# Substitutions in an antibody Fv against a glutaredoxin family protein

Target, a glutaredoxin family protein from Pseudomonadota: MTQANTPHILIYSTPACPDCRALKAWLSQHGIAFEERDLTDPKISAEAKSRTGVRVAPITIIGNEVFYGTFASQKPGLMKVLGLQ

Starting Fv: VH: QVQLQQSGPRLVRPSQTLSLTCAISGDSLSKRLSPGSWIRQSPSRGLEWLGRTYSLPGAENDYAVSVKSRITVNPDTSRNQFTLQLNSVTPEDTALYYCARAQIISLGKGSYYFGYWGQGTLVTVSS VL: QSALTQPASVSGSPGQSITISCTGTSSDDRYFKLVNWYQQHPDKAPKVLLYEVSKRPSGVSSRFSGSKSGNTASLTISGLQAEDQADYHCSSPLNDFTEVFGGGTKLTVL

The two are predicted to dock like this:
């Protein structure tokens, strides 16, 4: 009720990205929906950079919060924002 | 209230570096992603966006093509400030310089506007 | 470098409506609706009037409205008042990492 009924989650990813797959699997395991955009498209890479300042997958945007780096490094912050603690 | 206070010299000689500082105070919009920008204004060019900095490790700044070879904008998170350095100035760099910060509406859509402005610093470049 | 063209000046009488154009805005789907309008009175910093083409921040009069068709955004001021005399600027990102302002429009209320 407190999570997932809400924040739109956007993920910038690439097909050949193990951390991206781990992130998506973890969200799906928790029943959390997300929108995905493919950073191999140069327009999407430019978009990610213009919005966040970074372009290395995975990049997670939840509301107006940004998380980037490996899935392991993002996970503590994601759990807090999504109420999974 | 968020407030932006500018400081720096008002007279700079040609070929020197123009340096300005923007200090942020007040209840924060944040520690979240809210880029700091520099914008200048002159009668001949109107408002001209110069560049922005993100306060995230590893982030890449953005600069206007017209000044990209001469500009640096740096955050100083320990002092809650960001700076402008514009190298090799000429009289054409004479302008009223503003710092500004974004009011983020939607990070995912890239929607924001410049909601917070410094008081402006008129910088004259002359010999 | 400014890719956004605005008329240099417009004028109107109290009570009338006027429209200020901003041509050259992005046609890219990701940036299409990212057009802002700012009002600037003499000796003051700009103040946002509209964002995302037509949305008003809290405290902005409903007399200010916006639209966009193709690469042209428009600001309409209805019920013109003396205090509307100011400079008006559009801004937009254009398919790159940079923000661009229009050249500005001086509105005179006669």
């Amino acid at each position: 009720m407190t999570q997932a009924n809400t924040p739109h989650i956007l993920i910038y990813s690439t097909p050949a990205c193990p951390d991206c797959r781990a992130l998506k699997a973890w969200l799906s395991q928790h029943g959390i929906a997300f929108e995905e955009r493919d950073l191999t498209d140069p327009k999407i890479s430019a978009e990610a950079k213009s919005r966040t300042g970074v372009r290395v997958a995975p990049i997670t945007i939840i509301g107006n919060e940004v998380f980037y780096g490996t899935f392991a490094s993002q996970k503590p912050g994601l759990m807090k924002v999504l109420g999974l603690q | 209230q968020v407030q932006l206070q500018q400081s720096g010299p008002r007279l700079v000689r040609p070929s020197q570096t123009l340096s300005l500082t923007c200090a942020i105070s007040g209840d924060s919009l944040s520690k979240r992603l809210s880029p700091g920008s520099w914008i200048r204004q002159s009668p001949s060019r109107g408002l001209e966006w110069l560049g922005r900095t993100y306060s995230l490790p590893g982030a890449e700044n953005d600069y206007a093509v017209s000044v990209k070879s001469r500009i640096t904008v740096n955050p100083d998170t320990s002092r809650n400030q960001f700076t402008l350095q514009l190298n090799s100035v000429t009289p054409e760099d004479t302008a009223l310089y503003y710092c500004a910060r974004a009011q983020i509406i939607s990070l995912g859509k890239g929607s924001y506007y410049f909601g917070y402005w410094g008081q402006g610093t008129l910088v004259t470049v002359s010999s | 470098q400014s890719a956004l063209t605005q008329p240099a000046s417009v004028s109107g009488s109290p009570g009338q409506s006027i429209t200020i154009s901003c041509t050259g805005t992005s046609s890219d789907d990701r940036y299409f609706k990212l057009v802002n309008w700012y009002q600037q009175h003499p000796d003051k910093a700009p103040k946002v009037l509209l964002y995302e083409v037509s949305k008003r921040p809290s405290g902005v009069s409903s007399r200010f409205s916006g639209s966009k068709s193709g690469n042209t955004a428009s600001l309409t001021i209805s019920g013109l008042q003396a205090e509307d005399q100011a400079d008006y600027h559009c801004s937009s990102p254009l398919n790159d990492f940079t923000e661009v302002f229009g050249g500005g429009t001086k509105l005179t209320v006669l």

Binder residues carry the prefix H: (heavy chain) or L: (light chain), and unprefixed residues belong to the target. Numbering is sequential along each chain and follows no antibody scheme. Nothing was assayed: all structures and effects on binding are model predictions.

The site included a helix carrying A46 and K49 to T52, the following loop through R55, and a strand-and-loop stretch from I61 to Y68. CDR-H2 lay against the helix end and Y68, while CDR-H3 met R51, I61 and N64. H:E60 and H:D62 formed salt bridges with R55 and K49, respectively, and the light chain touched residues from K43 to K49. Each step was compared with the parent, the best design up to that point.

## 1. H:I105V

H:I105V, in CDR-H3, was superior to the starting design by the score and was carried forward. Isoleucine had only grazed N64, whereas with valine the backbones of both H:V105 and H:I104 hydrogen-bonded to it. The smaller β-branched side chain may have let the loop settle closer.

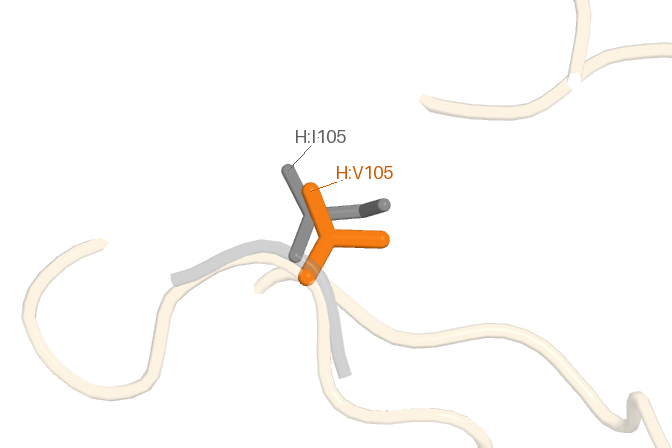
H:I105V, with the old side chain gray and the new one orange; target residues, blue in these close-ups, are too distant to appear here. In every panel, a dashed line is a polar contact in that particular model; only those that persist from model to model count as bonds in the text.

## 2. L:F97D

The CDR-L3 substitution L:F97D was inferior by the score. Phenylalanine had rested against A46 and K49, but aspartate made only glancing contact with K49 and R55. It formed no salt bridge with either, and added packing of L:R30 on K43 apparently did not make up for the lost ring.

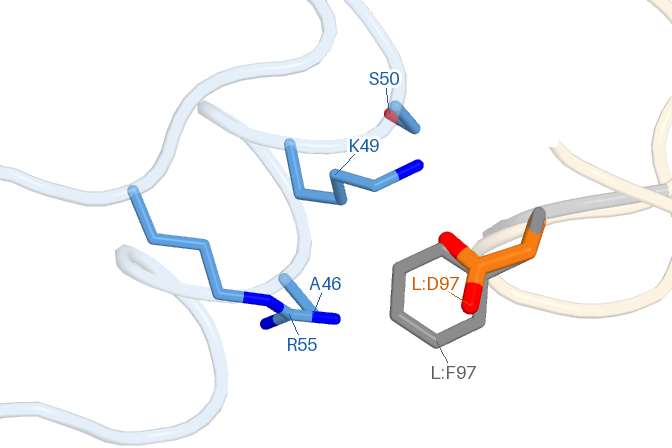
L:F97D beside target A46, K49, S50 and R55.

## 3. H:L107E

By the score, H:L107E in CDR-H3 was far inferior to the parent. Leucine had packed against R51, I61 and N64 and made a backbone hydrogen bond to N64. The variant could not be placed reliably, so its contacts are unknown. Burying a carboxylate beside nonpolar I61 would plausibly be costly.

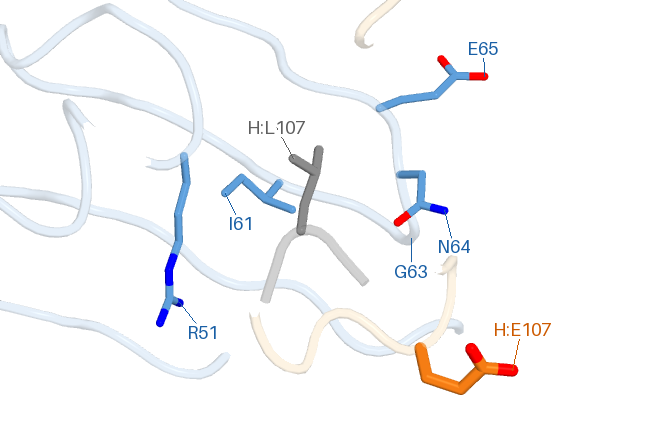
H:L107E laid onto the parent's pose, near target R51, I61 and N64.

## 4. H:L56W

H:L56W, in CDR-H2, left the score about level, and the parent was kept. Leucine had touched Y68, and tryptophan reached V66 as well. However, the backbone hydrogen bond from H:I104 to N64 disappeared, perhaps offsetting the broader packing.

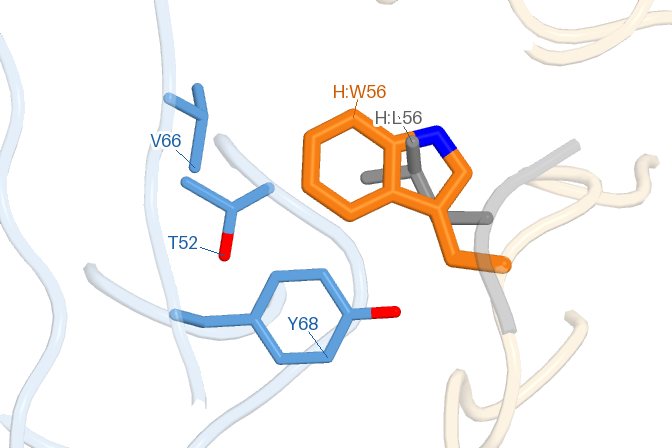
H:L56W with target T52, V66 and Y68.

## 5. H:L107Y

H:L107Y proved far inferior by the score. No dependable pose emerged to compare with leucine's fit against R51, I61 and N64. Together with glutamate, this suggested a spot suited to a medium aliphatic side chain and intolerant of charge or a bulky polar ring.

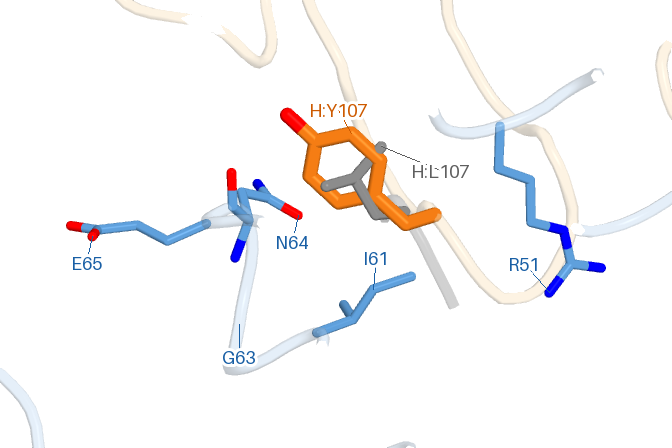
H:L107Y superimposed on the parent's pose, beside target R51, I61 and N64.

## 6. H:Y54L

The CDR-H2 variant H:Y54L was far inferior to the parent by the score. Tyrosine had lain over T52 and G53 and hydrogen-bonded to the S50 backbone, while the variant's placement was uncertain. Glycine leaves the target backbone exposed, and a flat ring may cover it better than branched leucine can.

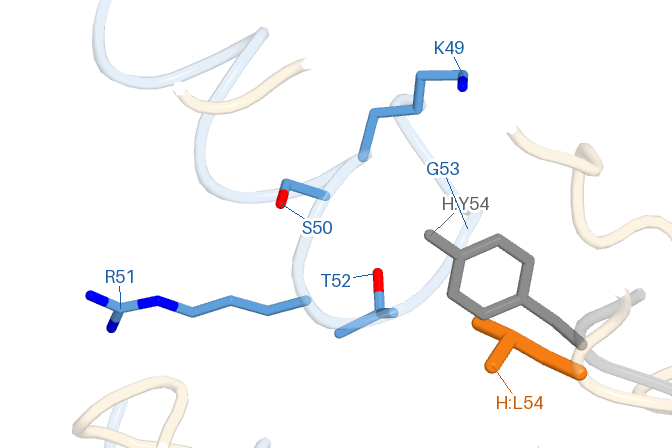
H:Y54L beside target residues K49 to G53.

## 7. H:Y54F

H:Y54F was superior by the score and became the parent. Phenylalanine kept the packing against T52 and G53 but gave up the hydrogen bond to S50. The ring therefore seemed to be the useful part, and the hydroxyl may have cost more to strip of water than its bond returned.

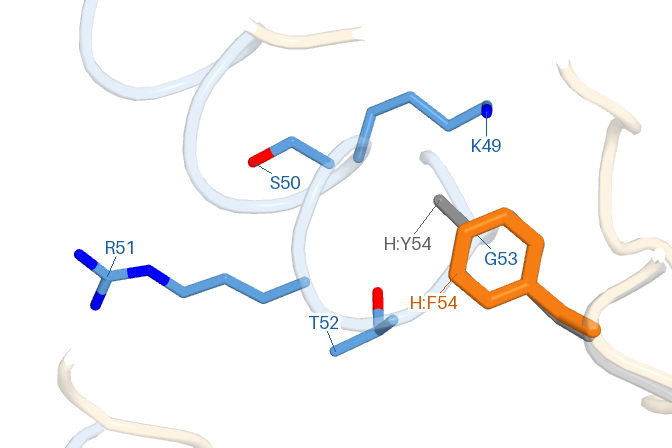
H:Y54F with target S50, T52 and G53.

## 8. H:S106M

With H:S106M in CDR-H3, the design was far inferior by the score. Serine had scarcely touched N64, and the variant gave no trustworthy pose, so the contacts did not explain the drop. The loop may need a small or polar residue here to hold its shape.

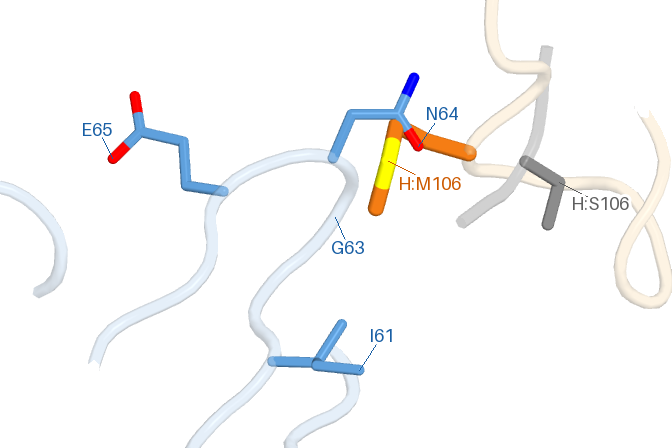
H:S106M laid onto the parent's pose, near target I61, G63, N64 and E65.

## 9. H:F54Q

H:F54Q came out far inferior by the score. The ring's packing against T52 and G53 gave way to faint contact with those residues and S50, although L:D96 gained a backbone hydrogen bond to S50. As with leucine, the likely problem was the loss of a flat aromatic face.

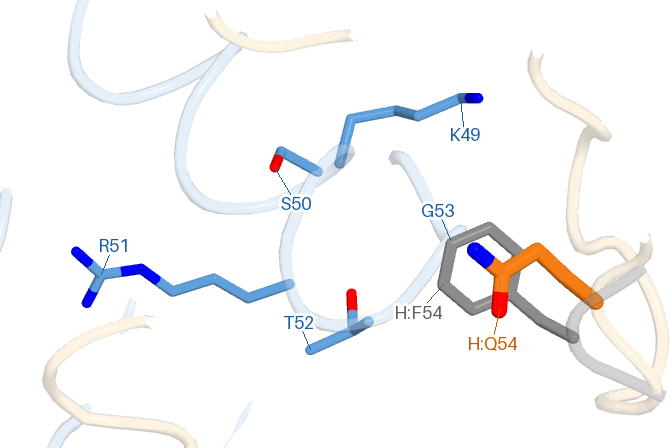
H:F54Q next to target S50, T52 and G53.

## 10. H:L56Y

By the score, H:L56Y was far inferior. Tyrosine kept leucine's contact with Y68, added V54 and V66, and hydrogen-bonded to the T52 backbone. H:R52 and L:D96 gained hydrogen bonds to S50, while H:L107 lost its packing against R51.

Tryptophan had been tolerated in an earlier parent, so size alone was an unlikely cause. Accommodating the hydroxyl may have shifted the interface at the expense of CDR-H3.

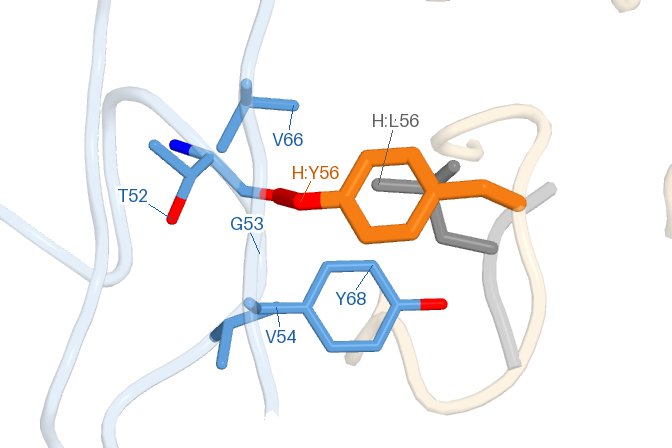
H:L56Y among target T52, V54, V66 and Y68.

## 11. H:G108L

The CDR-H3 substitution H:G108L was superior by the score and joined H:I105V and H:Y54F in the parent. Glycine had offered only a backbone hydrogen bond to R51. Leucine preserved that bond and packed against the target's H8, L10 and I61. The gain probably came from covering a largely nonpolar patch that glycine could not reach.

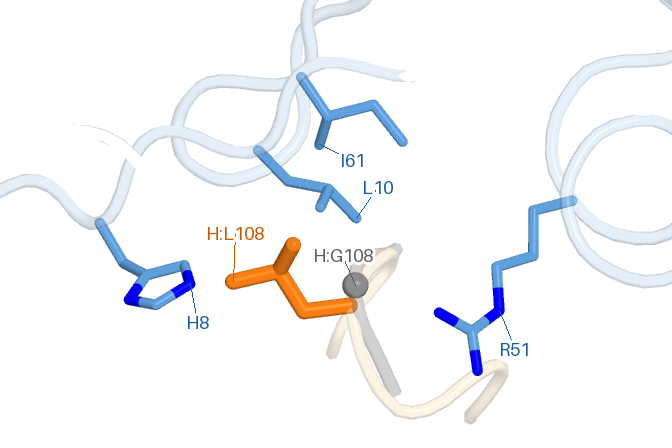
H:G108L with target H8, L10, R51 and I61.

## 12. H:P35I

H:P35I, in CDR-H1, was comparable to the parent by the score and was not retained. Neither residue made lasting contact with the target. Elsewhere, H:L56 picked up V66, and H:F54 lost a packing contact with S50 that it made in the current parent. These indirect changes may have balanced out.

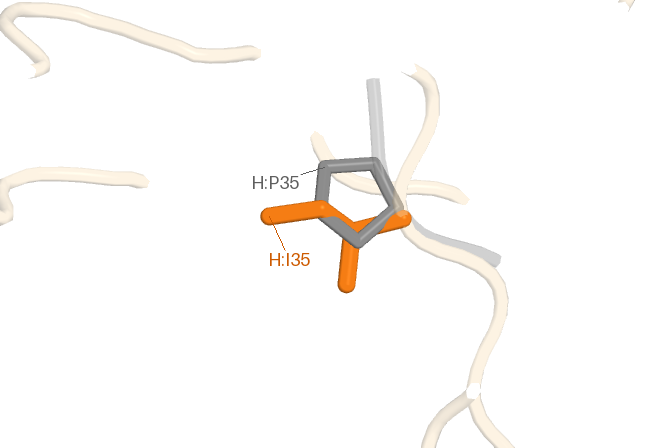
H:P35I, with no target residue near enough to draw.

## 13. H:G36D

The score was essentially unchanged by H:G36D, also in CDR-H1, and the parent stood. Neither glycine nor aspartate engaged the target steadily, so the added charge had no partner across the interface. H:F54 again lost its contact with S50, apparently at little cost.

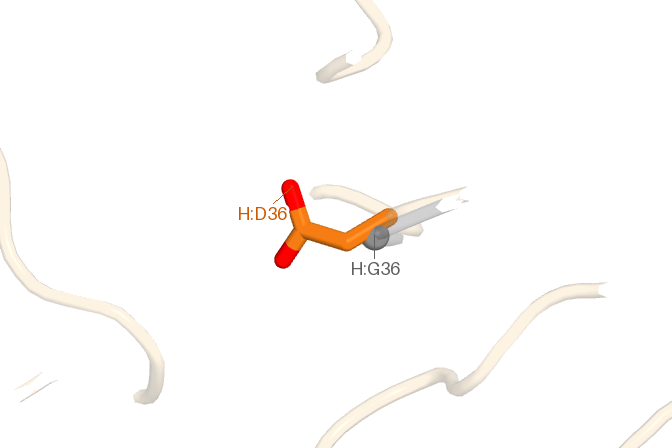
H:G36D, with no target residue in drawing range.

## 14. H:L107P

H:L107P was far inferior by the score. Proline still touched N64 and made a backbone hydrogen bond to R51, but leucine's packing against R51 and I61 was gone. So were the backbone bonds from this position and H:V105 to N64, though H:R52 gained a bond to the S50 backbone. Proline lacks an amide hydrogen and restricts the main chain, which probably disrupted the loop's pairing with N64.

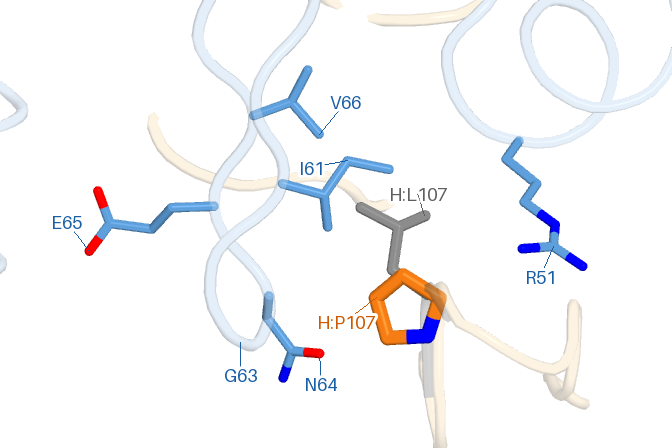
H:L107P near target R51, I61, N64 and V66.

## 15. H:L108V

H:L108V was about equal to the parent by the score, so leucine stayed. Valine kept the backbone bond to R51 and the packing against target L10, but no longer reached H8 or I61. H:F54 also lost its contact with S50. Covering target L10 may supply much of the benefit at this position.

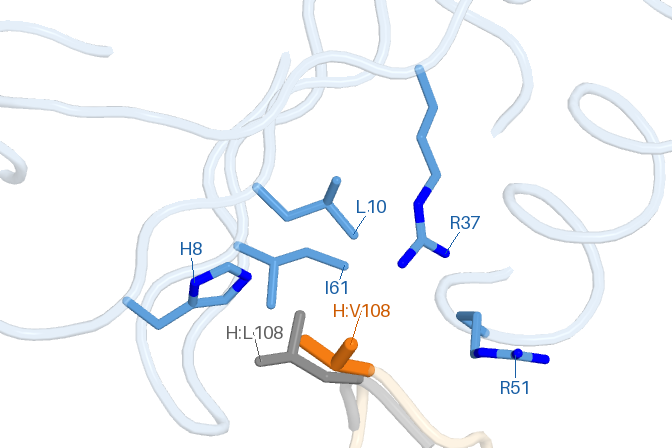
H:L108V with target H8, L10, R51 and I61.

## The resulting design

The best design was that of step 11, carrying H:I105V, H:Y54F and H:G108L. It was far superior to the start by the score, and its interface was predicted with confidence.

Final Fv: VH: QVQLQQSGPRLVRPSQTLSLTCAISGDSLSKRLSPGSWIRQSPSRGLEWLGRTFSLPGAENDYAVSVKSRITVNPDTSRNQFTLQLNSVTPEDTALYYCARAQIVSLLKGSYYFGYWGQGTLVTVSS VL: QSALTQPASVSGSPGQSITISCTGTSSDDRYFKLVNWYQQHPDKAPKVLLYEVSKRPSGVSSRFSGSKSGNTASLTISGLQAEDQADYHCSSPLNDFTEVFGGGTKLTVL

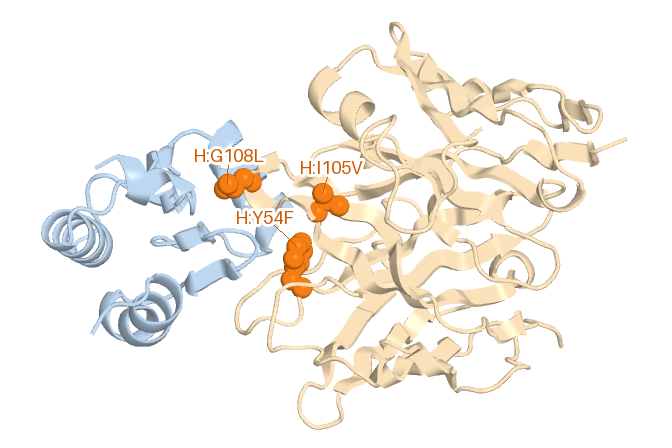
The final complex, with the target pale blue, the binder pale orange and the side chains that differ from the start as orange spheres.

## What the target wants from a binder

The predictions favored an interface carried mainly by CDR-H3 and CDR-H2. In CDR-H3, that meant valine at H:105, leucine at H:107 against R51, I61 and N64, and leucine or valine at H:108 over target L10. Backbone hydrogen bonds to N64 and R51 accompanied this packing.

In CDR-H2, they favored an aromatic ring at H:54 over T52 and G53, with phenylalanine ahead of tyrosine, and leucine or tryptophan at H:56 against Y68. On the light chain, phenylalanine at L:97 suited A46 and K49 better than aspartate did. The salt bridges from H:E60 to R55 and H:D62 to K49 persisted, but those positions were never varied.

The predictions argued against glutamate, tyrosine or proline at H:107, leucine or glutamine at H:54, methionine at H:106 and tyrosine at H:56. The substitutions tried at H:35 and H:36 made little difference. Extra contacts alone did not ensure better predicted binding: the favored changes refined or extended the fit while preserving the existing packing.